Side Chains at the Interface of a GldH Minibinder

The starting design is a 92-residue helical minibinder lying across a sheet of its target, the bacterial gliding motility lipoprotein GldH. Its fourth helix covers the strands, while its N-terminal loop reaches toward neighboring target loops.

Target sequence: MKIKFHYFLIVFVLFNSCLKKSKNVNFINIENDIWSVTDSLFFNFKDLDSEKKYFAQLTVKHKTDYYYQNLILFLQANNQIDTLNLQLAKKNGTWNGKGAGDTRFYSKTLKNLNFDKKDSICIVVNHAMRSANTNQIREIRGVSSVGLEIIKED

Starting binder: MARRREAGDFDWSDPEELKKALAELMERFTAGMSPEDRAEFEREFAELARRQKRGEVDLAERIAFFKRWEPKMPGVAYADYLEALVLAARLQ

Folding the sequences together gives this model.
């Protein structure tokens, strides 16, 4: 009994240490595939090496029922706001992302983000879709998750 | 020309579309403001946009600005304000 409890505490401590070492990859699920302009996606990365440079890879997981050819995102990082125009589909409707069935993964490398030599960063993502007549599209359907990977430069 | 999907086709390269979108957002933000509050907001927002263009505004300051004015902008989401800031900074 005591040995079993001791092993449990050791495993628990090691497991919590691994969890504390946050992954440099985070995916945030979009509830019911409905993404409102009010739904800001907060990506927090800690334990960055302040002496290294980083870049990011953004991944959009979407369903084949996504209605538009593109996805406009605002991405905030430190002093910077980027506008991303992701071409999820070609003009003929063929998806540019990888996948099979009803799911596609579209990825884009983001080399211009300012990590400001800090040991942590919060990156905030919002959609910014508008129709041809300049009306906001406040809710979009078909985006299942957004992932962000922070990658150390050599 | 056959299209299989409708584009979200707002033209971010067209200054006239940018100006129109910004004007619509600014009217929404200020619709319930007194003339004094509207003048103060417009002055402060224009300065924020200039500073954002120069890379002088961090995430915390952008959020703090919105939180200060949010009580006078019912129904305005942070993302609406963020879009207006992006538009205003781009038009500098």
């Amino acid at each position: 009994m005591k040995i079993k409890f001791h092993y449990f505490l050791i495993v628990f401590v090691l497991f919590n240490s691994c969890l504390k070492k946050s992954k440099n990859v985070n995916f945030i699920n979009i509830e019911n595939d409905i993404w409102s302009v009010t739904d800001s996606l907060f990506f927090n990365f800690k334990d960055l090496d302040s002496e290294k440079k980083y870049f990011a890879q953004l991944t959009v997981k979407h369903k084949t029922d996504y209605y538009y050819q593109n996805l406009i995102l605002f991405l905030q990082a430190n002093n910077q706001i980027d506008t991303l125009n992701l071409q999820l589909a070609k003009k003929n409707g063929t998806w540019n992302g990888k996948g099979a069935g009803d799911t596609r993964f579209y990825s884009k490398t983001l080399k211009n983000l300012n990590f400001d030599k800090k040991d942590s960063i919060c990156i905030v993502v919002n959609h910014a879709m508008r129709s041809a007549n300049t009306n906001q599209i406040r809710e979009i359907r078909g985006v299942s998750s957004v992932g962000l990977e922070i990658i150390k430069e050599d | 020309m056959a299209r299989r999907r409708e584009a979200g086709d707002f033209d971010w390269s067209d200054p006239e579309e940018l100006k129109k979108a910004l004007a619509e957002l600014m009217e929404r933000f200020t619709a319930g403001m007194s003339p004094e509050d509207r003048a103060e907001f417009e002055r402060e927002f224009a300065e924020l946009a200039r500073r954002q263009k120069r890379g002088e505004v961090d995430l915390a300051e952008r959020i703090a600005f919105f939180k200060r004015w949010e009580p006078k902008m019912p129904g305005v989401a942070y993302a609406d304000y963020l879009e207006a800031l992006v538009l205003a900074a781009r038009l500098q």

All structures here are computed, and each verdict on binding comes from rating a modelled interface, not from experiment. Substitutions are always in the binder, and each mutant is compared with the parent, the best design so far.

1. Binder Arg5 hydrogen-bonds to the target's Thr64 backbone and packs on Tyr67 and Trp95, Glu6 bonds to Tyr67 and Gln69, and Glu83 forms a salt bridge with target Arg130. What does R5L+E6M+E83S do? Predicted binding is about unchanged, and the parent stays. Leu5 lies against the target's Tyr67 and Tyr68, Met6 makes only glancing contact, and Ser83 retains Phe74 and Gln136 but loses Arg130. Gains and losses may cancel.

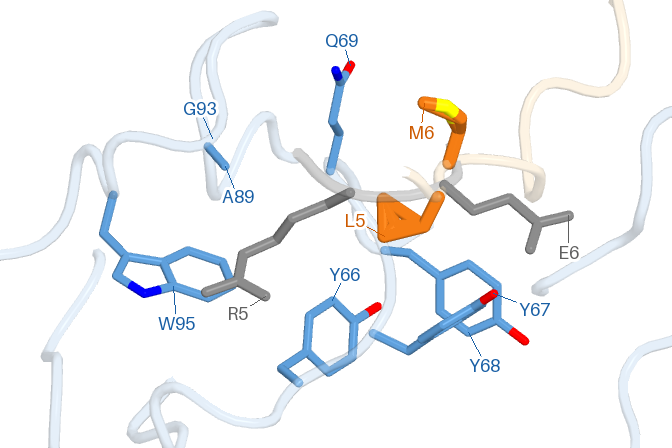
R5L and E6M near target Tyr67, Tyr68 and Trp95, with old side chains gray, new ones orange and target residues blue. Only one of the repeated predictions is pictured each time, with dashes for its possible hydrogen bonds; the text goes by what most predictions agree on, which may be fewer bonds.

2. Binder Arg28 hydrogen-bonds to target Gln136 and sits near the like-charged Arg138. How does R28K fare? It matches the parent in silico and is not kept. Lysine loses the hydrogen bond and remains a positive charge beside Arg138, suggesting that the bond contributes little.

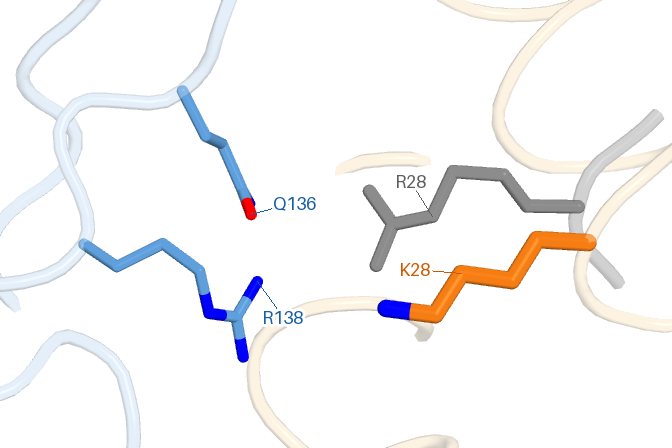
R28K with target Gln136 and Arg138.

3. Binder Arg4 rests on target Gly93, Arg28 bonds to Gln136, and Leu59 packs on Gln76 and Val124. What follows from R4P+R28Q+L59E? The mutant underperforms in silico. Pro4 and Gln28 have no lasting target contacts, and Glu59 only grazes the surface. A carboxylate probably suits the nonpolar Val124 poorly, though no substitution is tested separately.

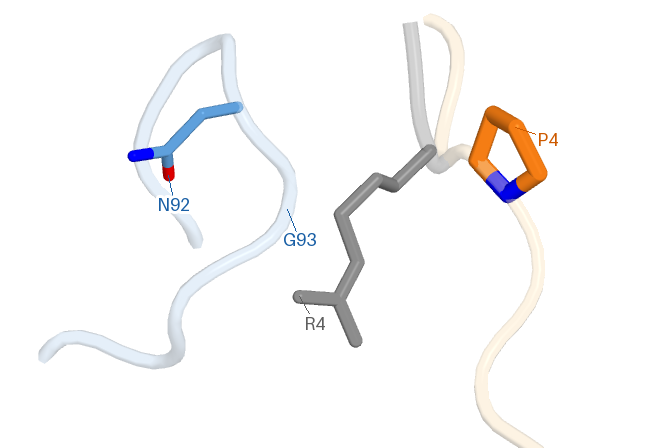
R4P with target Asn92 and Gly93.

4. Binder Ala79, in the fourth helix, touches target Val37. What is the effect of A79W? It is predicted to destabilize the complex. Trp79 reaches target Asn126 as well, but the binder's Phe10, Arg28 and Leu59 each lose a contact. The bulky ring may nudge the binder out of its seat.

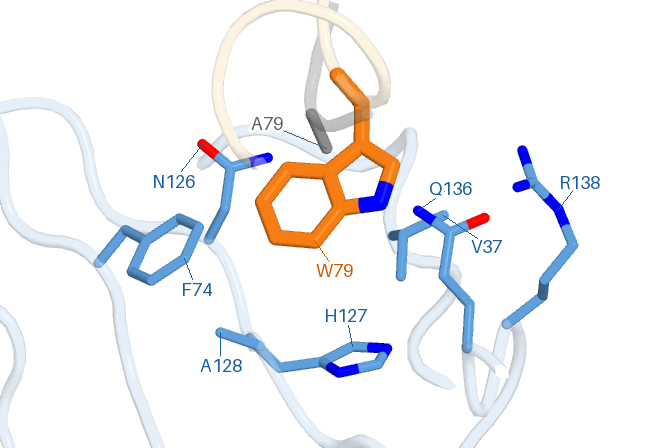
A79W among target Val37, Phe74 and Asn126.

5. Binder Arg3, in the N-terminal loop, has no steady contact with the target. Does R3P matter? It is predicted to boost binding, and the mutant becomes the parent. Pro3 merely brushes target Lys91, but neighboring Arg4 now bonds to the target's Tyr66 backbone and packs on Tyr68 and Gln69. Proline restricts the backbone and may thereby position its neighbor, although some contacts elsewhere disappear, including binder Trp12 against target Phe74.

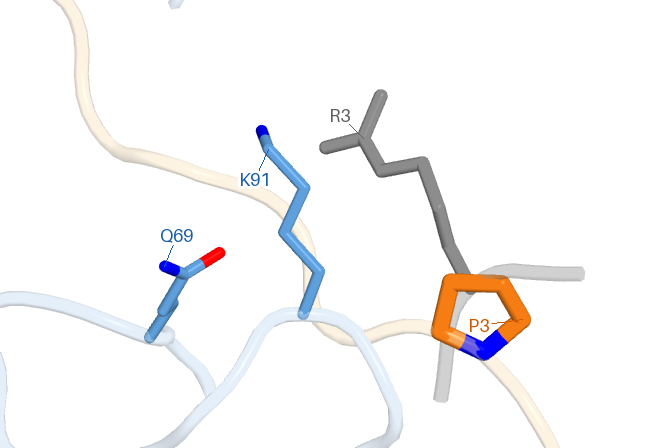
R3P with target Gln69 and Lys91.

6. Binder Arg4 now bonds to the backbones of target Thr64 and Tyr66 and packs on Tyr68, Gln69, Gly93 and Trp95. What happens with R4Y? Predicted binding holds level, so the parent remains. Tyr4 hardly engages the target, while binder Pro3 settles against Tyr68 and Trp95. The loop seems able to trade one set of contacts for another.

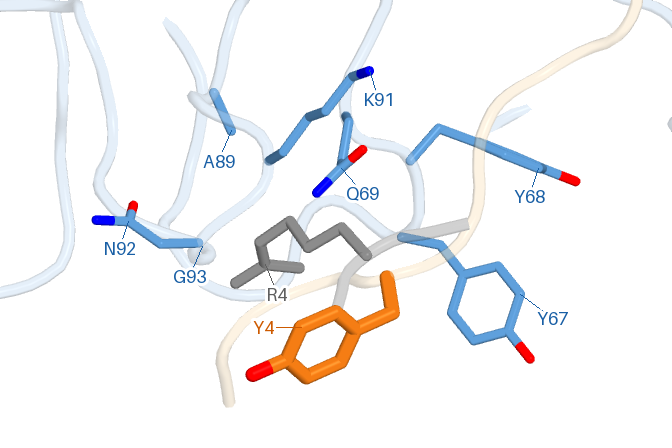
R4Y near target Gln69, Lys91 and Asn92.

7. The backbone of binder Gly55 hydrogen-bonds to target Asn79. How does G55S compare? It performs like the parent in silico and is set aside. Ser55 makes the same bond, which needs no side chain, and this loop position apparently has room for a small one.

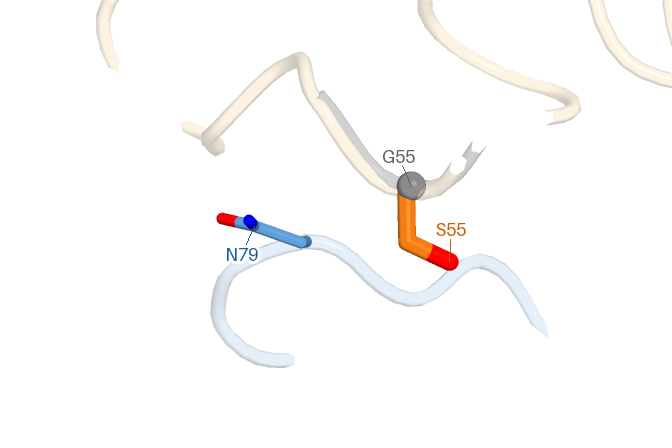
G55S beside target Asn79.

8. Binder Trp12 and Leu25 lack steady target contacts in the parent, while Ala79 packs on target Val37 and Asn126. What comes of W12Y+L25Q+A79G? The combination is predicted to stabilize the complex and becomes the parent. Tyr12 packs on the target's Ile72, Phe74 and Ala128 and bonds to the Ala128 backbone, whereas Gln25 and Gly79 touch only lightly. Binder Glu24 gains a salt bridge to target Arg130 and Leu82 reaches Asn126, though Arg4 gives up contacts. Tyrosine's pairing of a ring with a hydroxyl is a plausible cause, but the credit cannot be divided.

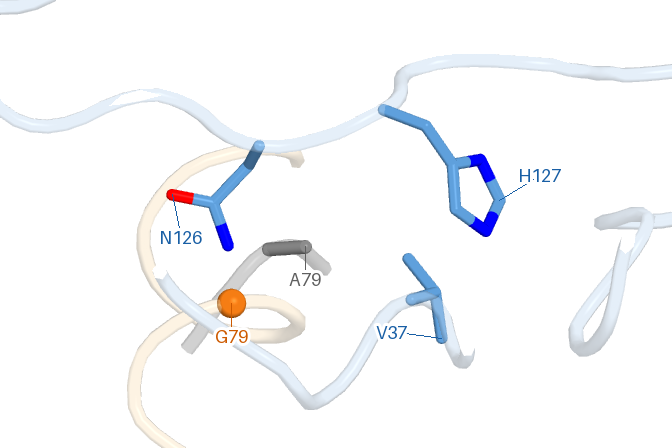
A79G with target Val37, Asn126 and His127.

9. Binder Leu82 nestles among target Phe74, Gln76, Ile81 and Asn126. What does L82M change? The mutant underperforms in silico. Met82 keeps Gln76 and Ile81 but loses Phe74 and Asn126, and binder Glu83 stops packing on target Arg130. An unbranched chain probably fills this site less well.

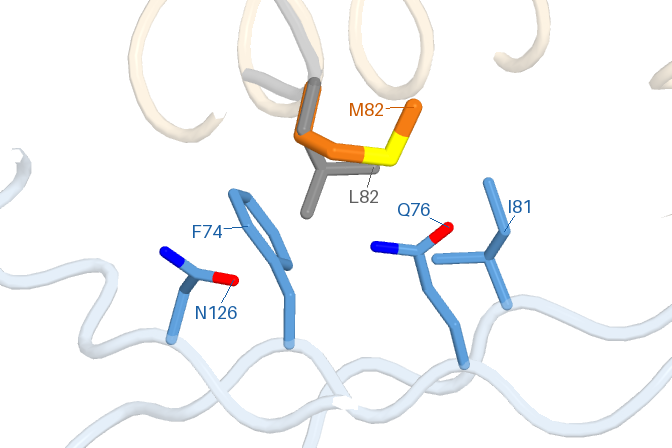
L82M among target Phe74, Gln76, Ile81 and Asn126.

10. Binder Ala7 skims target Tyr68, Gln69 and Asn70, Phe10 packs on Arg130 and Thr134 and shares a backbone bond with Arg130, and Ala77 touches Thr38. How does A7Y+F10D+A77L perform? It is predicted to diminish binding sharply. Tyr7 packs on target Tyr68 and Leu77 retains Thr38, but Asp10 only grazes Ile72, and binder Glu24 loses its salt bridge. Removing the phenyl ring is a likely contributor, though the other substitutions may add to the loss.

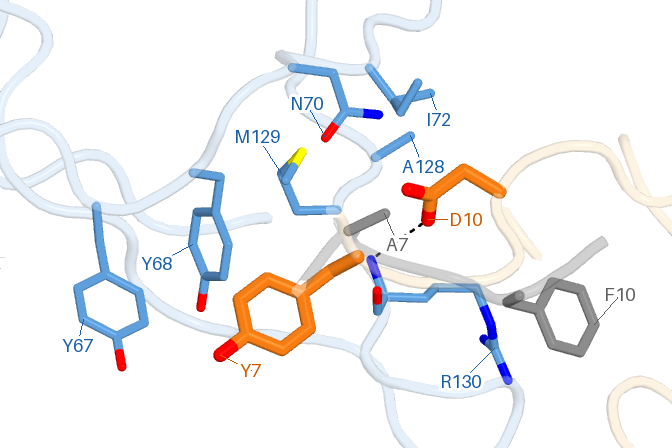
A7Y and F10D near target Tyr68, Ile72 and Arg130, with the old binder laid onto the new pose.

11. With binder Leu82 still against target Phe74, Gln76, Ile81 and Asn126, what does L82F do? It is predicted to destabilize the complex. Phe82 loses Asn126, and binder Glu83 ceases to pack on target Arg130, both as with methionine. The site appears to select for leucine's shape as well as its hydrophobicity.

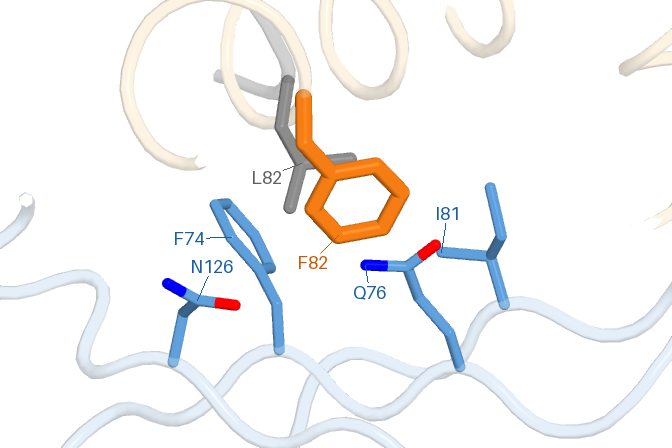
L82F among target Phe74, Gln76, Ile81 and Asn126.

12. Binder Asp58 lightly touches target Asn78 and Asn79, Arg62 bonds to Gln76 and the Asn78 backbone while packing on Ile81, and Tyr78 bonds to and packs on Gln76. What results from D58T+R62P+Y78N? The mutant underperforms by a wide margin in silico. No reliable binding arrangement emerges, so new contacts cannot be described. Proline may disrupt the third helix, and both side chains that bonded to target Gln76 are replaced, but their separate costs are unknown.

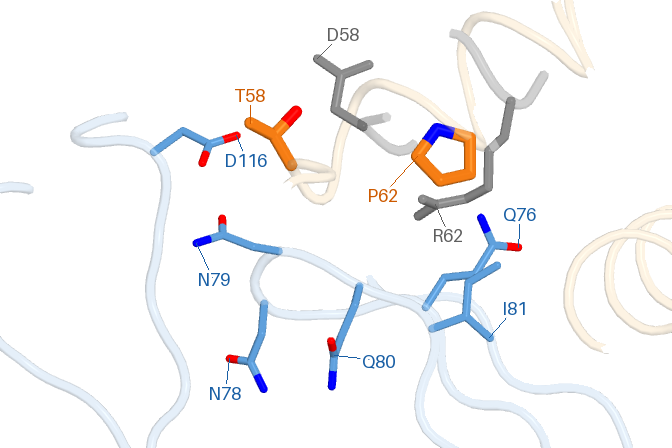
R62P and D58T near target Gln76, Asn78, Asn79 and Ile81.

13. Binder Glu83 packs on target Phe74, forms a salt bridge with Arg130 and bonds to Gln136. How does E83Q fare? It is predicted to diminish binding. Gln83 hydrogen-bonds to both Arg130 and Gln136, but the ionic pairing is gone, as is that of binder Glu24. Charge around Arg130 seems to matter in this parent, although the starting design tolerated serine here alongside other substitutions.

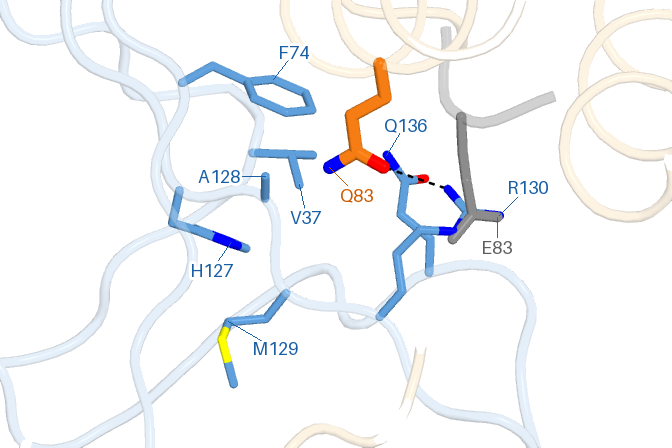
E83Q with target Phe74, Arg130 and Gln136.

14. Binder Arg5 now rests on target Gly93 and Trp95, Glu6 skims Tyr67, Tyr68 and Gln69, and Glu83 pairs with Arg130. What about R5F+E6R+E83G? The mutant underperforms in silico. Phe5 packs on target Tyr67 and Arg6 bonds to Gln87, but Gly83 scarcely reaches Phe74, and binder Glu24 again loses its salt bridge. The resemblance to E83Q points toward position 83, without ruling out the loop substitutions.

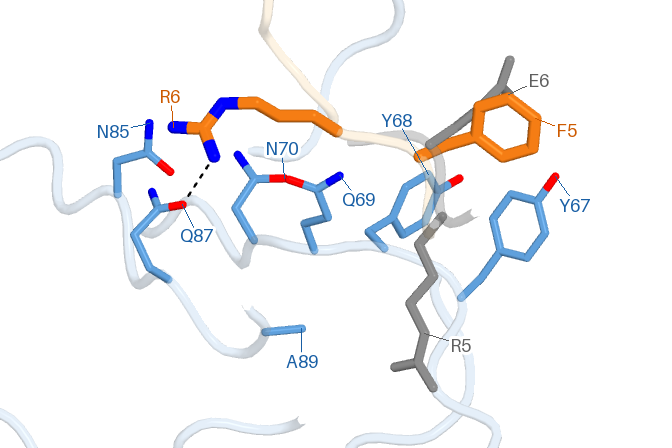
R5F and E6R near target Tyr67, Gln69 and Gln87.

15. Binder Phe10 lies against target Arg130 and Thr134. What does F10S do alone? It is predicted to destabilize the complex. Ser10 shifts to target Ile72, and although binder Tyr12 picks up Arg130, Glu24 loses its salt bridge and Glu83 its packing there. Together with the Asp10 mutant, this suggests that the ring helps organize the contacts around Arg130.

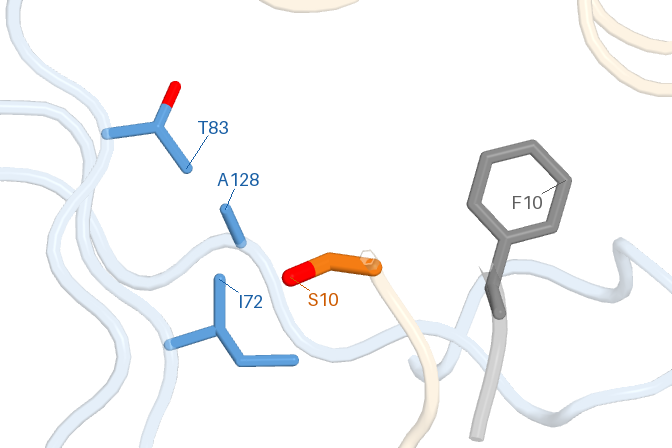
F10S with target Ile72, Thr83 and Ala128, the old binder laid onto the new pose.

16. Binder Asp80, in the fourth helix, forms a salt bridge with target Arg138. What is the effect of D80A? It is predicted to diminish binding greatly. Ala80 only brushes target Gln136, and no other contacts are seen to change. The lost charge pair is the likely cause, perhaps aggravated by binder Arg28 lying near the now unpartnered Arg138.

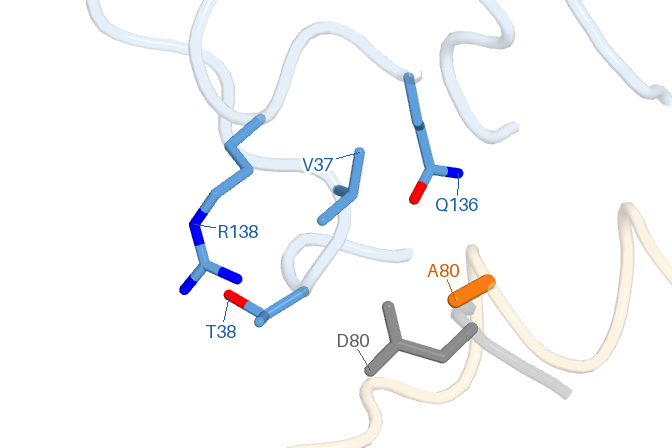
D80A with target Gln136 and Arg138.

The best design is mutant 8, which carries R3P+W12Y+L25Q+A79G. It far outperforms the starting design in silico, and its interface is predicted with confidence.

Final binder: MAPRREAGDFDYSDPEELKKALAEQMERFTAGMSPEDRAEFEREFAELARRQKRGEVDLAERIAFFKRWEPKMPGVAYGDYLEALVLAARLQ

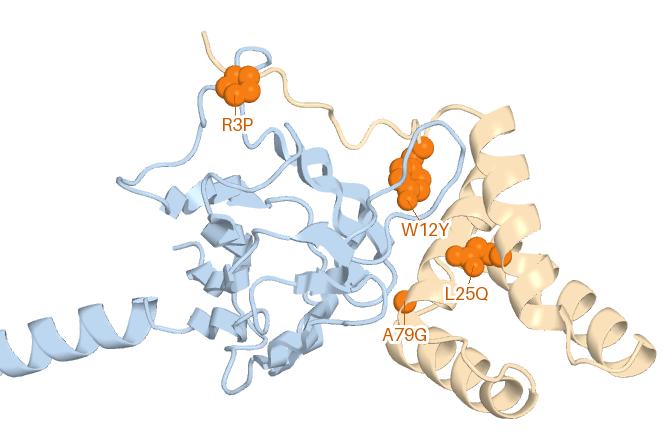
The final complex, with the target pale blue, the binder pale orange and side chains that differ from the start as orange spheres.

The predictions favor a binder that meets the target's arginines with acids: above all Asp80 opposite Arg138, and also Glu83, joined by Glu24, opposite Arg130. They favor an aromatic ring at binder position 10 against target Arg130 and Thr134, and leucine at 82 on the patch around Phe74 and Ile81. Tyr12 against target Ala128, and Leu59, Arg62 and Tyr78 around target Gln76, also appear useful, though the evidence comes only from combined substitutions. Proline is favored at binder position 3 and a small residue at 79, while positions 4, 28 and 55 tolerate the replacements tested singly. The modelled results argue against neutralizing Asp80 or Glu83, putting a small polar residue at 10, swapping Leu82 for methionine or phenylalanine, crowding position 79 and, less certainly, placing proline inside the third helix.